Client: My target is the helicase ATP-binding domain of the dengue virus type 1 polyprotein. What is the site like?

Consultant: It is mostly helical, with hydrophobic side chains bordered by polar and charged ones. All structures and binding effects we discuss are computed, not measured.

Client: The target sequence is: DEVFKKRNLTIMDLHPGSGKTRRYLPAIVREAIKRKLRTLILAPTRVVASEMAEALKGMPIRYQTTAVKSEHTGREIVDLMCHATFTMRLLSPVRVPNYNMIIMDEAHFTDPASIAARGYISTRVGMGEAAAIFMTATPPGSVEAFPQSNAVIQDEE

The starting 88-residue minibinder is: DSEREKAIQDLANAVISYLRKLIRKNKNKKDKKELRKLLKEFIKLMKELMKPESKEEKEEIIEEIEKLFEKMSKAIKKIKKKKKKENN

Modelled complex:
């Protein structure tokens, strides 16, 4: 419940292969849709976007990447795009929806577009306008790279 | 309009803050100089983007920013590779 609350920034610090895309992402998206949250999913690459599309098959998601072939009804409240696509849209005169929930995969990426997107998202969460989940597969201690987080979920099997 | 300007400022501040941190921690004078050049150009382009100019001019500035992001990405990756070698 608190993951979806405004002002909440959650870090999912999970090792590669832990099922973050196949297990956790669909569950999070399903709940966000149930809560009617305008949701953004950010993939680091076109390849990851395709993997996400397979994991989210059958869900009403507006894919804004050529890496995924999809038909849209126009009623989708979840958008999926790459980090750089989002950053460039924020810089352009095109209006970007006020997303209530943002899920950023590979939030630790140090590409400038990814850093810019992360900074924007962190600010929106701090202003109480959105909730966010930053997913990362980094060594222990990666939580300290995201000092504004309210909660941390790590691998504990 | 003012919401877009705030968003752009927040994006810029995140990138500027990261580059300044990287410059401060880097011991290589050539790498520092390259990063400072890229940072200076980024600040200039972001200031130009904030001016009330035509859509065509803004699109040209955005294209320059995109190219600059590619240069920054290459520079950052090079510095990270050097750090891994020095730590080993």
């Amino acid at each position: 419940d608190e993951v979806f609350k405004k002002r909440n920034l959650t870090i999912m610090d999970l090792h590669p292969g832990s099922g973050k895309t196949r297990r956790y992402l669909p569950a999070i998206v399903r709940e966000a849709i149930k809560r009617k949250l305008r949701t953004l999913i950010l993939a680091p690459t076109r390849v990851v976007a395709s993997e996400m599309a397979e994991a989210l098959k059958g869900m009403p998601i507006r894919y804004q990447t050529t890496a995924v072939k999809s038909e849209h009804t126009g009623r989708e409240i979840v958008d999926l795009m790459c980090h750089a696509t989002f950053t460039m849209r924020l810089l352009s005169p095109v209006r970007v929806p006020n997303y209530n929930m943002i899920i950023m995969d590979e939030a630790h990426f140090t590409d400038p577009a990814s850093i810019a997107a992360r900074g924007y998202i962190s600010t929106r969460v701090g202003m109480g306008e959105a909730a966010a989940i930053f997913m990362t597969a980094t060594p222990p201690g990666s939580v300290e790279a995201f000092p504004q987080s309210n909660a941390v979920i790590q691998d504990e099997e | 309009d003012s919401e877009r300007e705030k968003a752009i400022q927040d994006l810029a501040n995140a990138v500027i803050s990261y580059l300044r941190k990287l410059i401060r921690k880097n011991k290589n004078k050539k790498d520092k100089k390259e990063l400072r050049k890229l940072l200076k150009e980024f600040i200039k382009l972001m200031k130009e983007l904030m001016k009330p100019e035509s859509k065509e001019e803004k699109e040209e500035i955005i294209e320059e920013i995109e190219k600059l992001f590619e240069k920054m990405s290459k520079a950052i990756k090079k510095i990270k590779k050097k750090k891994k070698k020095e730590n080993n």

Binder Glu59, in helix 3, makes no lasting target contact. Is Glu59→Gln deleterious to binding?

Consultant: No, it is predicted to be neutral. Glutamine makes no lasting contact either, so this charge seems unimportant. The starting design remains the incumbent, the best so far, on which each new design is built.

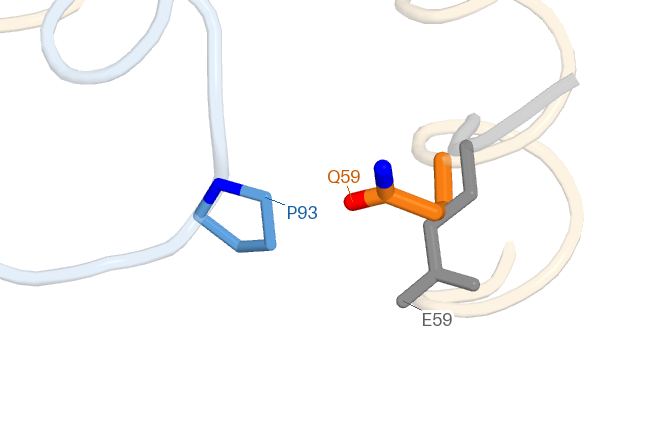
Glu59→Gln with target Pro93, showing the old side chain in gray, the new in orange and the target in blue. Dashes in these pictures mark polar contacts in a single prediction; the description keeps to bonds found in a majority of the models.

Client: Binder Ile62, in helix 3, rests against target Leu91 and Ser92. How does Glu59→Gln/Ile62→Lys look for binding?

Consultant: Unremarkable, with predicted binding about unchanged. Lys62 meets target Met88 and Ser92, its long hydrocarbon stem perhaps standing in for isoleucine. Neither mutation is kept.

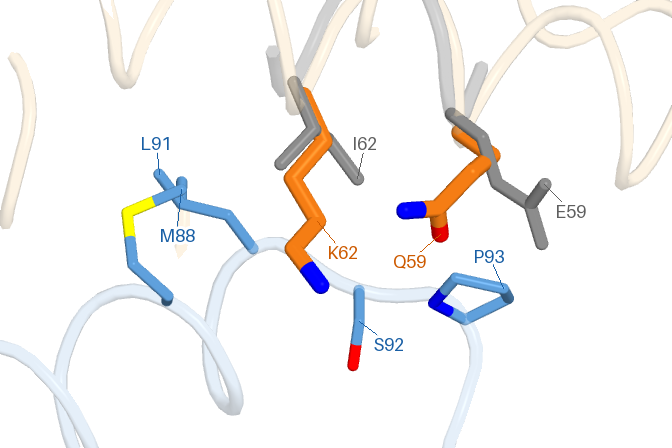
Glu59→Gln/Ile62→Lys with target Met88, Leu91, Ser92 and Pro93.

Client: In binder helix 1, Glu3 has no stable contact and Ala7 touches target Tyr120; Ile65 in helix 3 touches target Leu91. What does Glu3→Val/Ala7→Tyr/Ile65→Trp do to binding?

Consultant: It greatly weakens predicted binding, and the incumbent stays. The binder cannot be placed reliably. Two large aromatics may overcrowd the interface, but no single mutation can be blamed.

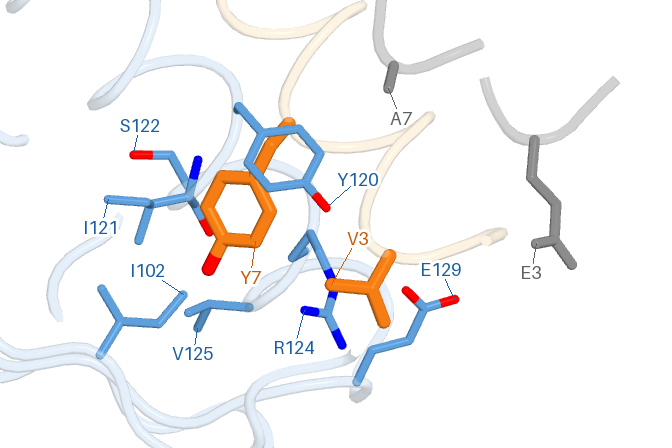
Glu3→Val/Ala7→Tyr overlaid on the incumbent's pose, with target residues including Tyr120 and Arg124.

Client: In binder helix 1, Ala14 grazes target Ile115 and Gly119, while Tyr18 lies against target Thr110 and Ile115. Met46 in helix 2 meets target Leu91. Would Ala14→Gly/Tyr18→Glu/Met46→Gln strengthen the grip?

Consultant: No, the modelled grip is far weaker, so these are dropped. No trustworthy bound arrangement emerges. Glycine may loosen the helix while the polar replacements sacrifice hydrophobic contact, though these effects cannot be separated.

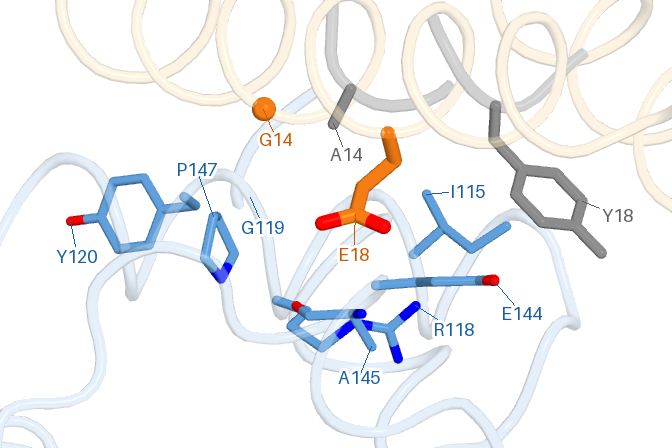
Ala14→Gly/Tyr18→Glu with target residues including Ile115, Arg118 and Gly119.

Client: Binder Ile62 touches target Leu91 and Ser92, and Lys80, also in helix 3, hydrogen-bonds to target Thr110. Is the Ile62→Ser/Lys80→Met version a better binder than the incumbent?

Consultant: No, they are predicted to be on par, so the incumbent stands. Ser62 still touches target Leu91, while Met80 has no lasting partner. Apparently neither the bulk at 62 nor that hydrogen bond is essential.

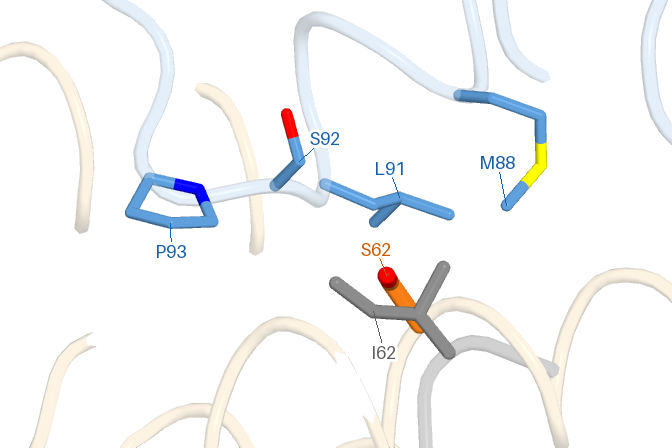
Ile62→Ser with target Met88, Leu91, Ser92 and Pro93.

Client: I wonder how Lys80→Arg alone, at that same contact with target Thr110, affects recognition.

Consultant: Predicted recognition looks essentially the same, and lysine stays. Arg80 only brushes Thr110, again suggesting that this hydrogen bond contributes little.

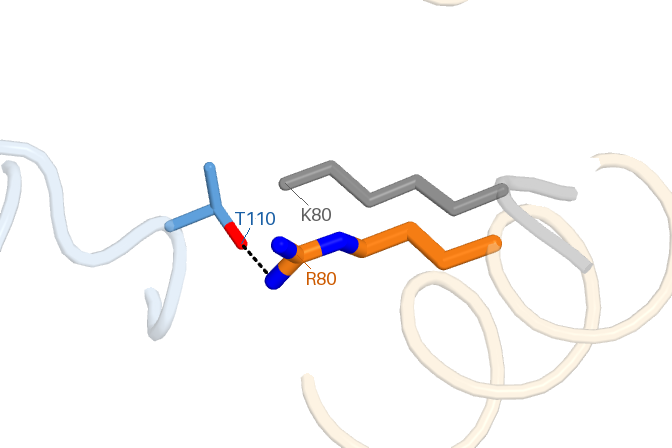
Lys80→Arg with target Thr110.

Client: Binder Ala7 sits against target Tyr120. Is Ala7→Phe deleterious to binding?

Consultant: Yes, it is predicted to be deleterious, and is not kept. Phe7 reaches target Thr123 and Met127 as well as Tyr120, so the contacts alone don't explain the loss. Perhaps alanine's small size lets helix 1 sit more comfortably against the target.

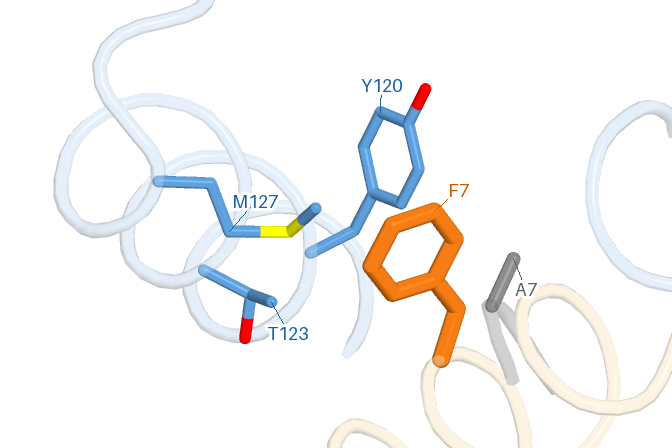
Ala7→Phe with target Tyr120, Thr123 and Met127.

Client: Binder Leu11, in helix 1, nestles among target Leu90, Leu91, Ala116 and Tyr120. How does Leu11→Ile look for binding?

Consultant: Promising: predicted binding improves, and this becomes the incumbent. Ile11 keeps target Leu90, Leu91 and Ala116 but gives up Tyr120. No new contact explains the gain; isoleucine branches closer to the backbone, which may fit this hydrophobic patch better.

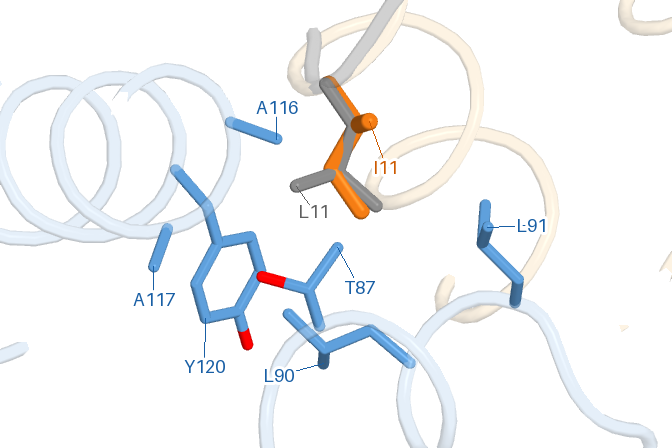
Leu11→Ile with target residues including Leu90, Leu91, Ala116 and Tyr120.

Client: Binder Glu3 now grazes target Asn98. Leu49 in helix 2 contacts target Leu91, and Glu66 in helix 3 contacts target Met88. What does Glu3→Thr/Leu49→Arg/Glu66→Ala do to binding?

Consultant: It weakens computed binding, so none is adopted. Thr3 has no stable contact, Ala66 scarcely reaches Met88, and Arg49 hydrogen-bonds to Leu91's backbone. Binder Arg4 also trades its backbone hydrogen bond with target Leu91 for one with Val94. The new polar contacts may not repay the lost packing.

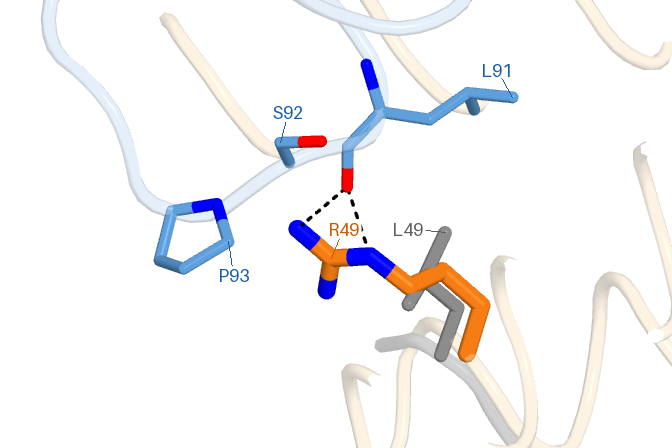
Leu49→Arg with target Leu91, Ser92 and Pro93.

Client: Binder Ala7 touches target Tyr120, while Lys25 in helix 1 and Lys83 in helix 3 have no regular target partners. Would Ala7→Glu/Lys25→Arg/Lys83→Met strengthen the grip?

Consultant: No, the predicted grip weakens sharply, and the incumbent holds. Glu7 still meets Tyr120 and the other two remain unengaged, but binder Ile8 loses target Leu91. A larger, charged residue beside a hydrophobic patch is the plausible cause, although this design doesn't isolate it.

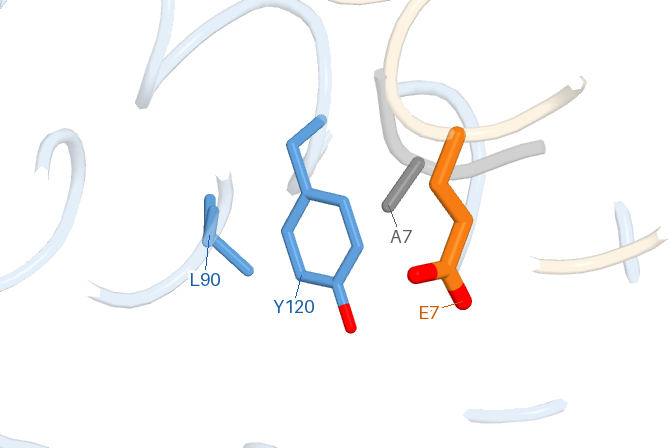
Ala7→Glu with target Leu90 and Tyr120.

Client: Binder Met72, in helix 3, leans on target Pro112. Is the Met72→Leu version a better binder than the incumbent?

Consultant: No, the predictions put them on par, and methionine stays. Leu72 also contacts Pro112, so either hydrophobic side chain seems able to cover the proline ring.

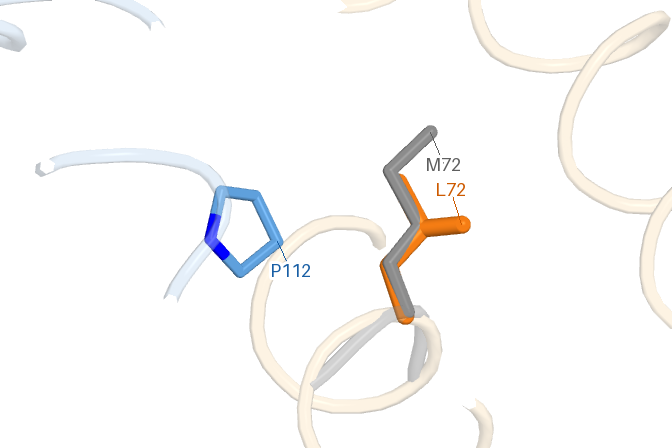
Met72→Leu with target Pro112.

Client: In binder helix 1, Lys6 touches target Met127, and Ile11 touches target Leu90, Leu91 and Ala116. How should I understand the effect of Lys6→Glu/Ile11→Tyr on recognition?

Consultant: Predicted recognition suffers badly, and both are discarded. There is no dependable placement from which to read contacts. Tyrosine may be too large for the patch, and glutamate may be repelled by target Glu129; either or both could matter.

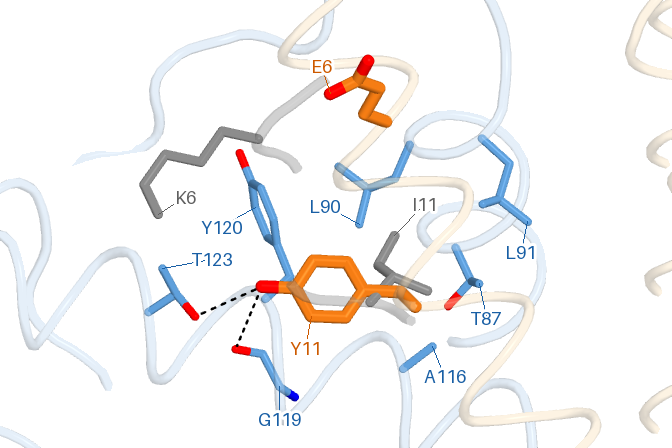
Lys6→Glu/Ile11→Tyr with target residues including Leu90, Leu91, Ala116 and Tyr120.

Client: Binder Lys6 lies against target Met127, and Asp10, a helical turn along, against target Thr123. Is Lys6→Arg/Asp10→Ile deleterious to binding?

Consultant: No, it is predicted to be advantageous, and both join Ile11 in the incumbent. Arg6 forms a salt bridge with target Glu129, despite lying near the target's positive Arg124. Ile10 contacts target Tyr120 as well as Thr123. The charge pairing and the added hydrophobic cover could both help, in unknown shares.

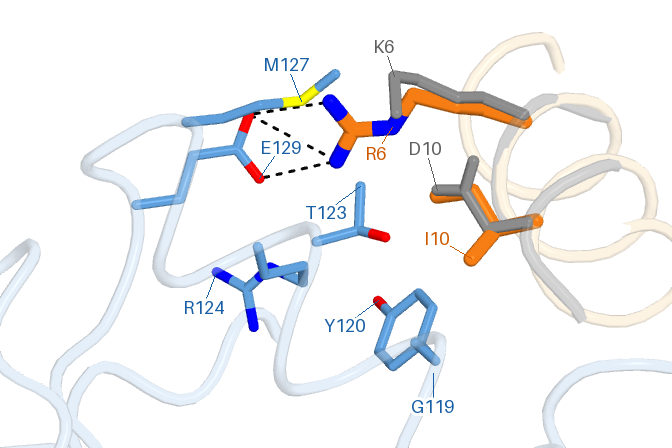
Lys6→Arg/Asp10→Ile with target residues including Tyr120, Thr123, Arg124 and Glu129.

Client: Binder Ile10 now covers target Tyr120 and Thr123. In helix 3, Ile76 rests on target Pro112 and Lys77 skims target Asp111. How does Ile10→Tyr/Ile76→Arg/Lys77→His look for binding?

Consultant: Poor; modelled binding deteriorates, and the incumbent remains. Tyr10 adds contact with target Arg124, and binder Glu3 gains a hydrogen bond to target Asn98. However, Arg76 leaves Pro112 and only grazes target Thr110, His77 disengages, and binder Lys80 loses its hydrogen bond. Losses along helix 3 may outweigh the gains, even though binder Arg6 no longer sits close to Arg124.

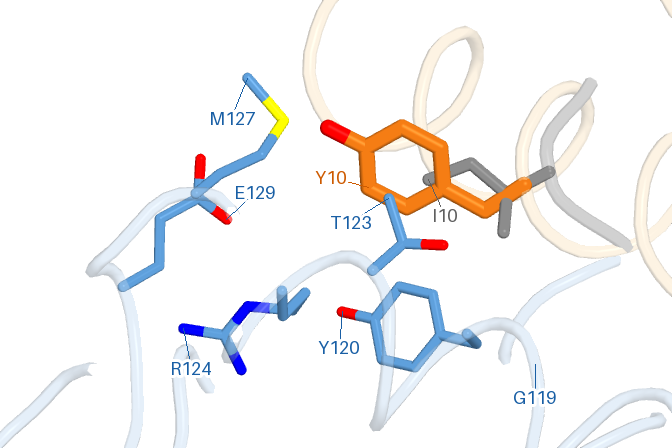
Ile10→Tyr with target residues including Tyr120, Thr123 and Arg124.

Client: In binder helix 3, Ser73 hydrogen-bonds to target Asp111, and Lys80 to target Thr110. What does Ser73→Thr/Lys80→Gln do to binding?

Consultant: Nothing notable; predicted binding holds steady, and neither is kept. Gln80 preserves the bond to Thr110, while Thr73 only brushes target Asp111 and Pro112. This polar edge seems tolerant of modest changes.

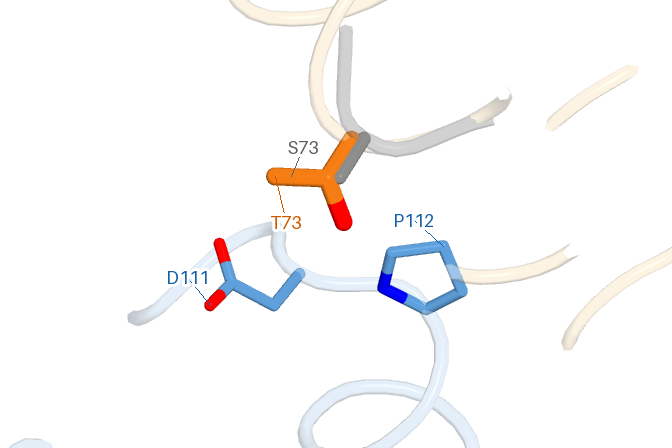
Ser73→Thr with target Asp111 and Pro112.

Client: Binder Ile8, in helix 1, contacts target Leu91. Asp1 at the binder's tip and Lys21 in helix 1 make no persistent contact. Would Asp1→Ser/Ile8→Val/Lys21→Asn strengthen the grip?

Consultant: Yes, it strengthens predicted binding, and all three enter the incumbent. Val8 still meets Leu91, Ser1 and Asn21 remain unengaged, and binder Arg4 loses contact with target Pro93. These contacts don't explain the gain. The smaller valine may fit more easily, but cannot be credited alone.

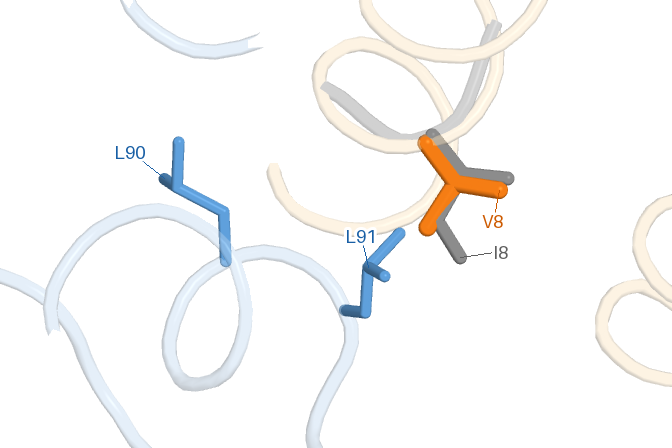
Ile8→Val with target Leu90 and Leu91.

Client: Which design is best overall?

Consultant: The one carrying Asp1→Ser/Lys6→Arg/Ile8→Val/Asp10→Ile/Leu11→Ile/Lys21→Asn, which is predicted to bind far better than the start, with a confidently modelled interface. Its sequence is: SSERERAVQIIANAVISYLRNLIRKNKNKKDKKELRKLLKEFIKLMKELMKPESKEEKEEIIEEIEKLFEKMSKAIKKIKKKKKKENN

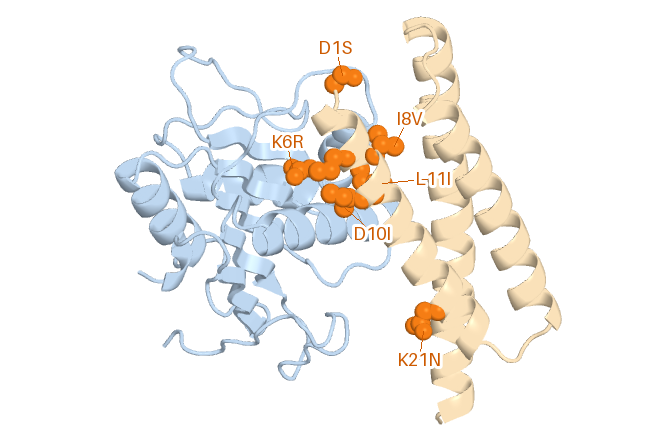
The whole final complex, with the target pale blue, the binder pale orange and side chains that differ from the start as orange spheres.

Client: What does this target want from a binder?

Consultant: The predictions favor compact hydrophobic side chains on binder helix 1: Ala7 and Ile10 against target Tyr120, Val8 against Leu91, and Ile11 among Leu90, Leu91 and Ala116. Only Ile11's benefit is isolated. Beside them, binder Arg6 pairs with target Glu129, and binder Arg4 hydrogen-bonds to the target backbone at Leu91 and Ser92.

They also favor keeping binder Tyr18 on target Ile115, Leu49 on Leu91 and Ile76 on Pro112, though that evidence comes from combined mutations. Binder Val15 and Phe69 add hydrophobic contacts but are untested, while positions 59, 62, 72, 73 and 80 tolerate the replacements tried.

The predictions argue against bulk or negative charge at binder position 7 and, less certainly, against large aromatics at 11 or 65 and charged replacements at 18, 49 or 76. On this surface, a good fit appears to matter more than additional contacts.